Client: The target is the DNA primase large subunit PriL from Thermoplasma acidophilum: MILPDRKQILDRELIRRIADTTISGSGHSDGLSEYASIRKAAFAFVESAVLGDQAYSPIENAELAFIVWILAALDENIITARTIIKARDTVEKQLRLVEHYEDLEEFGSRLGIEISVFGEQIGKDHLYRIGVADFATYASRVTGSKYRLSNQIVREGYVYVDEDVMAKVLREAFVSFMFDTLDQIRKEDAIETIKSVLDDLEKIRESYRKAHNVRMIAGKGDASMFPPCMKEIIKNLESGVNVSHMGRLALASFLHKAGYSEDEIVPYFRNAPDFDENITRYQIKHISGEISGTEYTPPKCETMRSNHLCYMDDDPLCHREWMKHPLTYYEVKRRNRKIR

The starting binder is a nanobody: QLQLQESGPGLVKPSETLSLTCTVSGGSISSGGLYWGWIRQPPGKGLEWIGHIYHSGLTRYKPSLENRVTISVDTSKNQFSLKLSSVTAADTAVYYCARETHMGMFDSRGQGTLVTVSS

In silico complex, binder last:
């Protein structure tokens, strides 16, 4: 289980030793030293996040520490966001598997959040207690009525919650910890400290560019060529059904990469219950890189599935072993390739 | 439930400084991972991002505005503020404060306040 330690993460000399370690460690059967293994795992984690790989990738505290210095040296907002979200999801899974309650309380303590396991149940499966102020702050970041304070059991300054609410609150506190810790590392210091592996940093940038430079499709097809996941999102938006933030991001970035202009994308969102044309246009400009300089790419099929956005049903193209991306689906359909 | 509320004068004279405060309730501004931003909408035009601040004090501004804009945070009052110097009629707009995600999107905003620049 990850037990965050800001002092370990900010230990520049430890990070330098991990970065400088040679692969040929003495006496090991595979030739790896402990530090070389930490470095390799940290880079693999960042690369998997960049590529949108949703496979569970457990990491240890030293690997997390090195990941933070990789992110600080890269100084790429999208890579940082994807990596911290992957770490958040890893932490959420670990929190749901905690066998020793003192580890959970230690985790909360290291994040500065007041949490404890309560010995007597308050309501069914409400085994956890969180201070009201911490709950209000972090639960505000979680979508859904289940996570609103008005829907919780509150007694004497504490909120009593089940495992799901506990895990969601703590994962958001972990994200806050990661960004606050990252903010304390100057890019110039990160580059100097891990200078021996700067070539590996450039491999990460190149992996991102390759994964997100899925070629803009020459000429536009039509909506009949869209993958089932995008068709379902469109159907829900047209019907006025709530579509998650991830679902909206996936559709807008898909349409942008499929060659749709801002004016062509906006109408897809017009029936959304919270539609505001000016806010929608601003968000599309941000996704397209017009504001940030960095384009968003729609999630891979694995990511769509983990967010409950995959609707492949019996679609023969979606079931091909090589079909891993909604844009690949669209490209195949547009070119009239036969499904084999 | 997180709420953001803009406050400040609705009328500002040309060449003076526009000053607005956003009060946040239902959540702490001092927790990391999110940004606190200002956007505006001039009459008949689209939304324009002005800038944002992290609770540590780190700011980013729209480049065309950066020499006139100051965004600041007061974590003890759970507030952040906007100052826009040397205003002209072009700065007349509805001003919104908002919570900005690490992806650059707004997940919460205030109701907006009209600021008119007029002699």

Consultant: All structures and binding effects here are computed, not measured.

Client: Numbering the nanobody sequentially, is the L58Q+H102W mutant going to bind PriL worse?

Consultant: Yes, it is predicted to bind worse. In the parent, H102 of CDR3 rests against target A81, I85 and F179, while L58 of CDR2 grazes target D183. The mutant cannot be placed reliably, and neither substitution can be blamed alone.

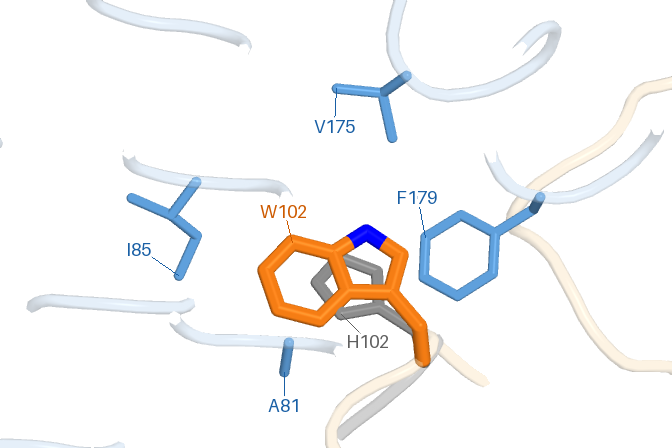
H102W beside target A81, I85, V175 and F179, with the old side chain gray, the new one orange and target residues blue. Here and below, any dashes link polar atoms that lie close in one sampled model; the discussion ignores those that don't recur across predictions.

Client: Does S31E+M103Y disrupt association with the target?

Consultant: Yes, predicted association is severely disrupted. The parent's S31, in CDR1, touches target Y138 and hydrogen-bonds to R141. Its M103 lies against target Y296 and bonds to it through the backbone. With no dependable mutant structure, the cause stays unclear.

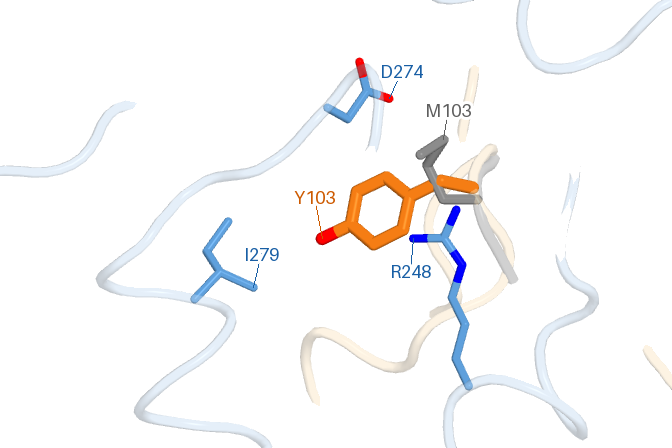
M103Y near target R248, D274 and I279, with the parent overlaid on the new pose.

Client: Does L58R+M105W make this a weaker binder?

Consultant: No, a far stronger one is predicted, and it becomes the parent. Binder R58 forms a salt bridge with target D183 and hydrogen-bonds to its backbone. Where M105 meets only target I287, W105 also reaches H245, R248, L249, A252 and Q283.

The nanobody shifts, bringing framework I39 and Q41 onto target I279 and N278, while losing some contacts with target S140 and R141. Charge pairing and the broad indole ring plausibly both help, but their shares cannot be separated.

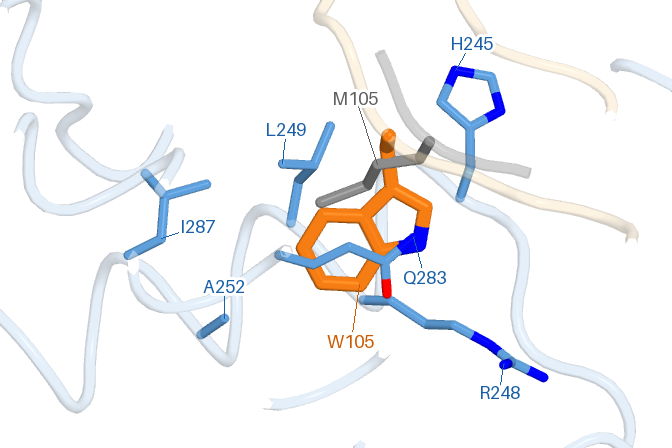
M105W among target H245, R248, L249, A252, Q283 and I287.

Client: What does D107N do to the strength of the complex?

Consultant: It greatly weakens the modelled complex. D107 in CDR3 only brushes target H245 and D274. N107 gains a hydrogen bond to target Y296, but the binder moves, and its I39 and Q41 lose their contacts. The negative charge may help maintain the parent's orientation.

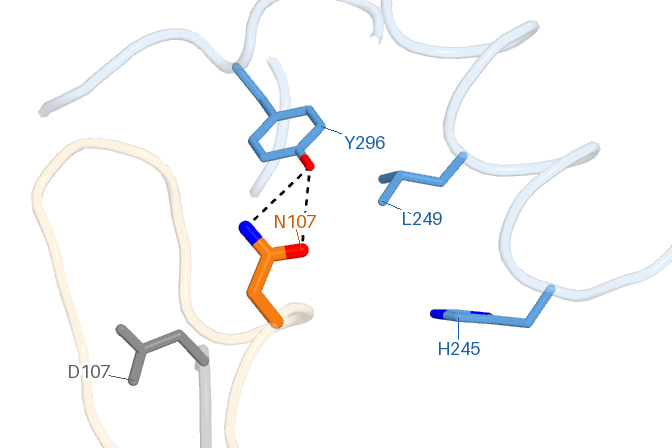
D107N with target H245, L249 and Y296.

Client: Is the S31L mutant going to bind worse?

Consultant: No, predicted binding is about equal, so the parent stays. Serine skims target T137 and R141, whereas leucine settles against Y138 and R141. Extra contact here seems to bring little.

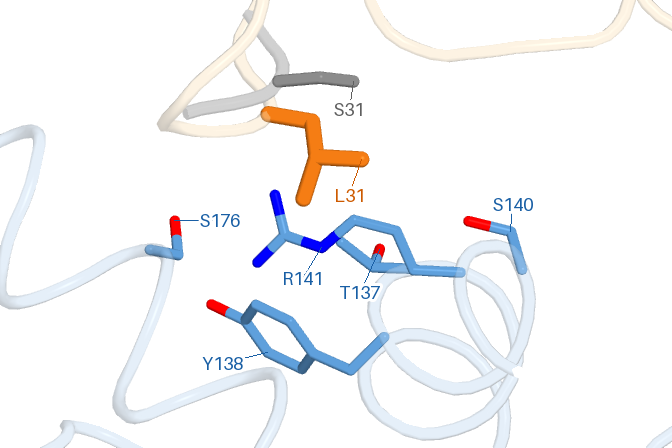
S31L beside target T137, Y138, S140, R141 and S176.

Client: Does Y54Q disrupt the association?

Consultant: Yes, severely, according to the prediction. Y54 in CDR2 lies against target D180 and D183 and hydrogen-bonds to D180. The mutant has no reliable placement, but glutamine probably cannot match the ring's surface or the hydroxyl's reach.

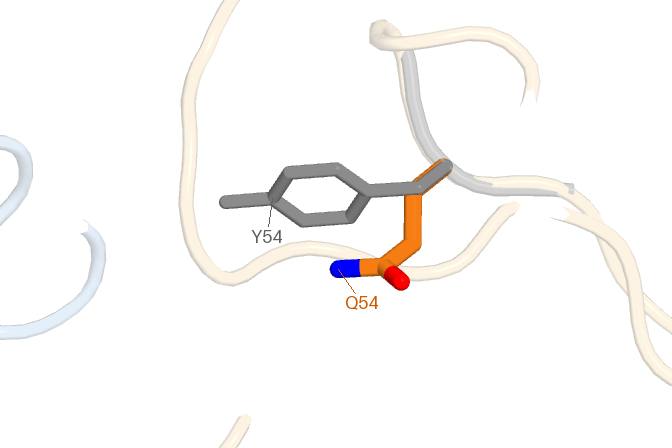
Y54Q with the parent overlaid on the new pose and no target residue near enough to draw.

Client: Does S56N+R58L make the nanobody a weaker binder?

Consultant: Yes, it is expected to be far weaker. In the parent, both residues hold target D183: S56 by a hydrogen bond, R58 by a salt bridge. Leucine removes the charge and asparagine may fit less well, though the mutant's pose is uncertain and either could be responsible.

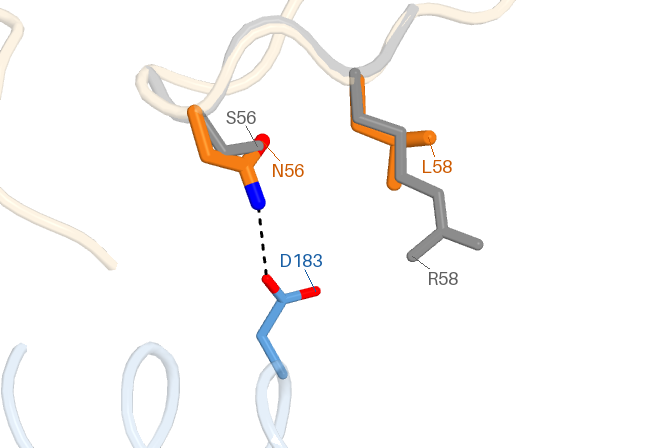
S56N+R58L near target D183, with the parent overlaid on the new pose.

Client: What does L34Y do to the strength of the complex?

Consultant: It strengthens the predicted complex and is carried forward. L34 in CDR1 hardly reaches target R141, whereas tyrosine lies against it. Aromatic rings pair well with arginine's flat, charged end, which may explain the gain. Elsewhere, binder D107 settles against target H245, and binder W49 leaves target Y282.

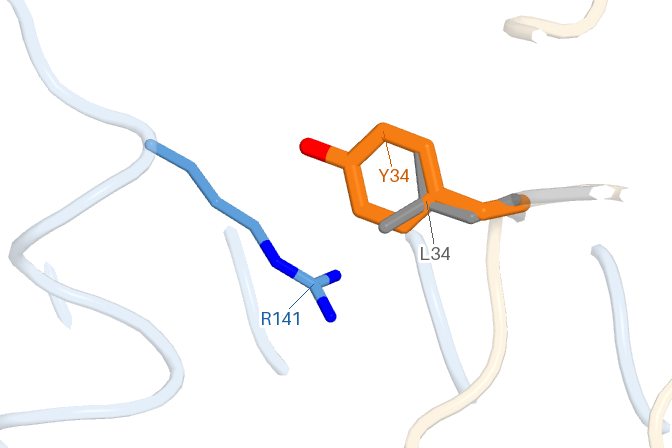
L34Y beside target R141.

Client: Is the Y54F mutant going to bind worse?

Consultant: Yes, far worse in the prediction. The parent's Y54 contacts target F179, D180 and D183, hydrogen-bonding to both the side chain and backbone of D180. Phenylalanine lacks only the hydroxyl, so that group appears crucial, although the mutant's own contacts are uncertain.

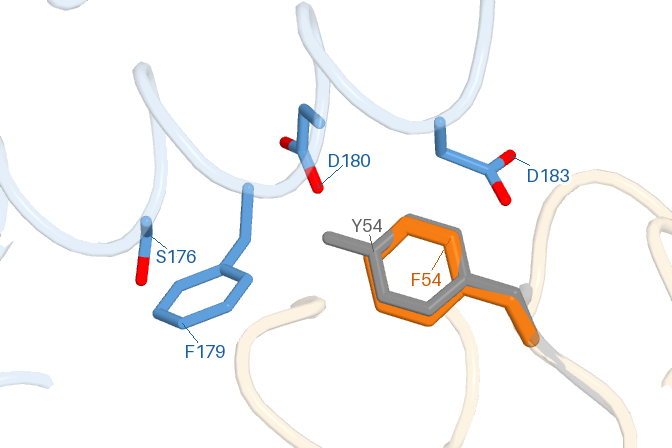
Y54F with target S176, F179, D180 and D183.

Client: Does D107H disrupt association with PriL?

Consultant: Yes, computed association suffers badly. Binder D107 rests on target H245, but histidine finds no lasting partner. Framework contacts also rearrange, with Q41 losing target N278. As with asparagine, the missing charge is a possible cause.

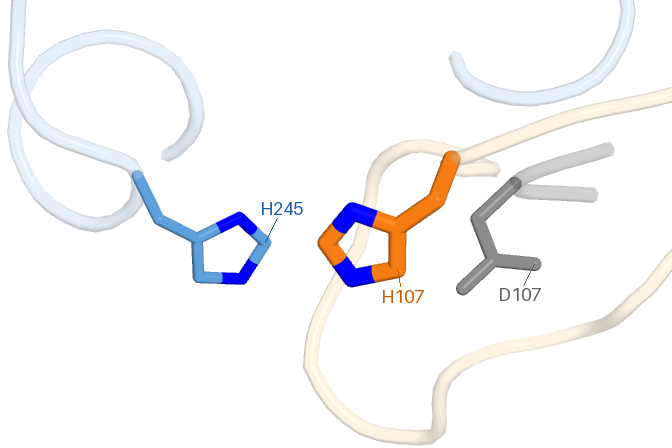
D107H beside target H245.

Client: Does W105H make this a weaker binder?

Consultant: Yes, a much weaker one is predicted. W105 hydrogen-bonds to target H245 and nestles among R248, L249, Q283 and I287. Histidine instead meets target V241 and N242 as the binder shifts. The smaller, more polar ring apparently cannot fill tryptophan's site.

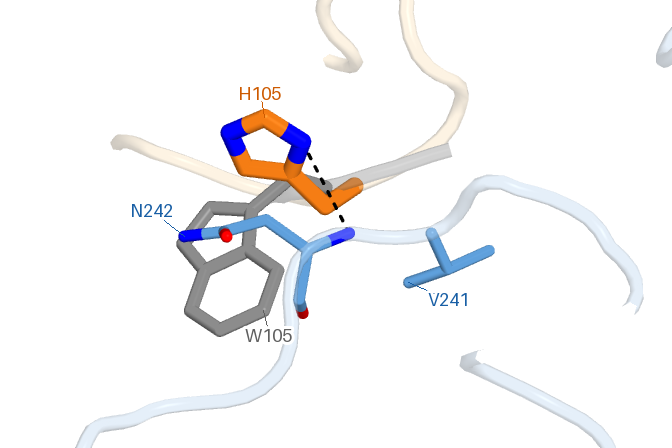
W105H near target V241 and N242, with the parent overlaid on the new pose.

Client: What does H102Y do to the strength of the complex?

Consultant: It strengthens the modelled complex, and this mutant becomes the parent. H102 at this stage leans only on target F179, while tyrosine adds A81, I85 and V175. Its larger ring seems to suit this nonpolar patch. The earlier tryptophan came with L58Q, so it does not establish a size limit.

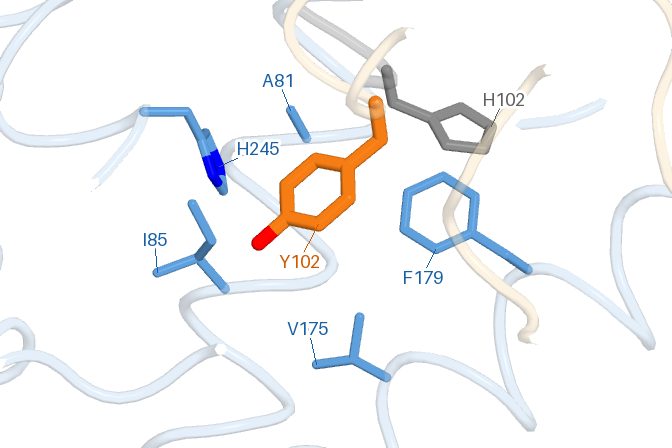
H102Y among target A81, I85, V175, F179 and H245.

Client: Is the G104M mutant going to bind worse?

Consultant: Yes, it is predicted to bind worse. Glycine scarcely meets target H286, while methionine reaches H245, R248, L249 and Q283. However, binder W105 already uses that surface, and binder M103 loses its backbone hydrogen bond to target Y296. The added bulk may distort CDR3.

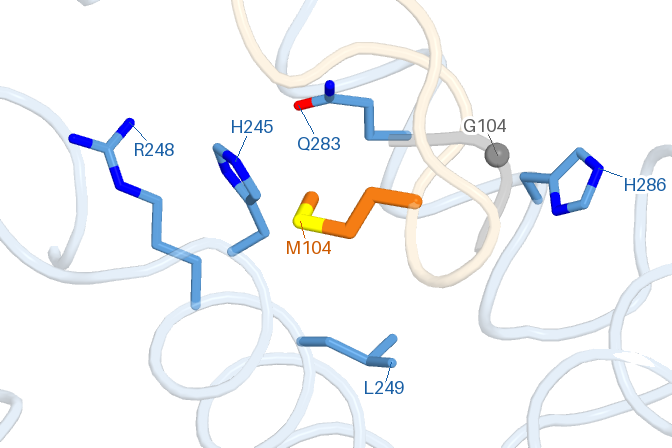
G104M with target H245, R248, L249, Q283 and H286.

Client: Does D107R disrupt the association?

Consultant: Yes, predicted association is heavily disrupted. D107 lightly touches target D274, whereas arginine presses against R248, F269 and D274. Repulsion from target R248 may contribute, but asparagine and histidine also fare badly, pointing to loss of aspartate as the shared problem.

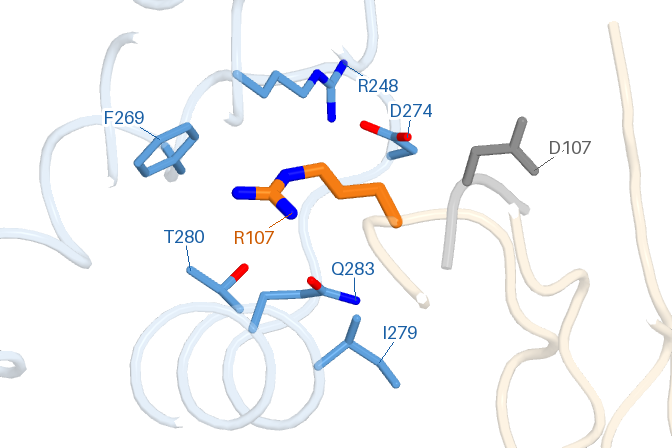
D107R among target R248, F269, D274, I279, T280 and Q283.

Client: Which design ranks best overall?

Consultant: The one carrying L34Y+L58R+H102Y+M105W, with a confidently modelled interface and far better predicted binding than the start: QLQLQESGPGLVKPSETLSLTCTVSGGSISSGGYYWGWIRQPPGKGLEWIGHIYHSGRTRYKPSLENRVTISVDTSKNQFSLKLSSVTAADTAVYYCARETYMGWFDSRGQGTLVTVSS

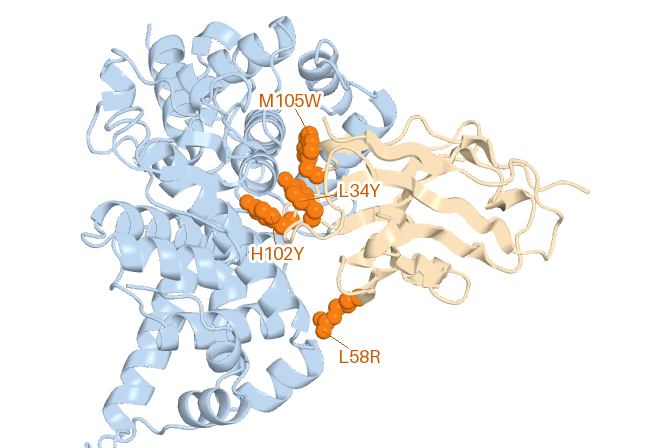
The whole final complex, with the target pale blue, the binder pale orange and side chains that differ from the start as orange spheres.

Client: What does this target want from a binder?

Consultant: The predictions favor aromatic side chains: W105 against the target helices bearing L249 and Q283, Y102 on the nonpolar patch around target I85 and F179, and Y34 against target R141. The target's acidic D180 and D183 suit hydrogen-bond donors and a positive charge, supplied by binder Y54, H55, S56 and R58. The framework adds contacts around target N278, I279 and Y282.

They disfavor removing the binder's Y54 hydroxyl, replacing its S56 and R58 together, shrinking W105 or enlarging G104. They also favor keeping aspartate at binder position 107, even though its sparse contacts do not explain its importance.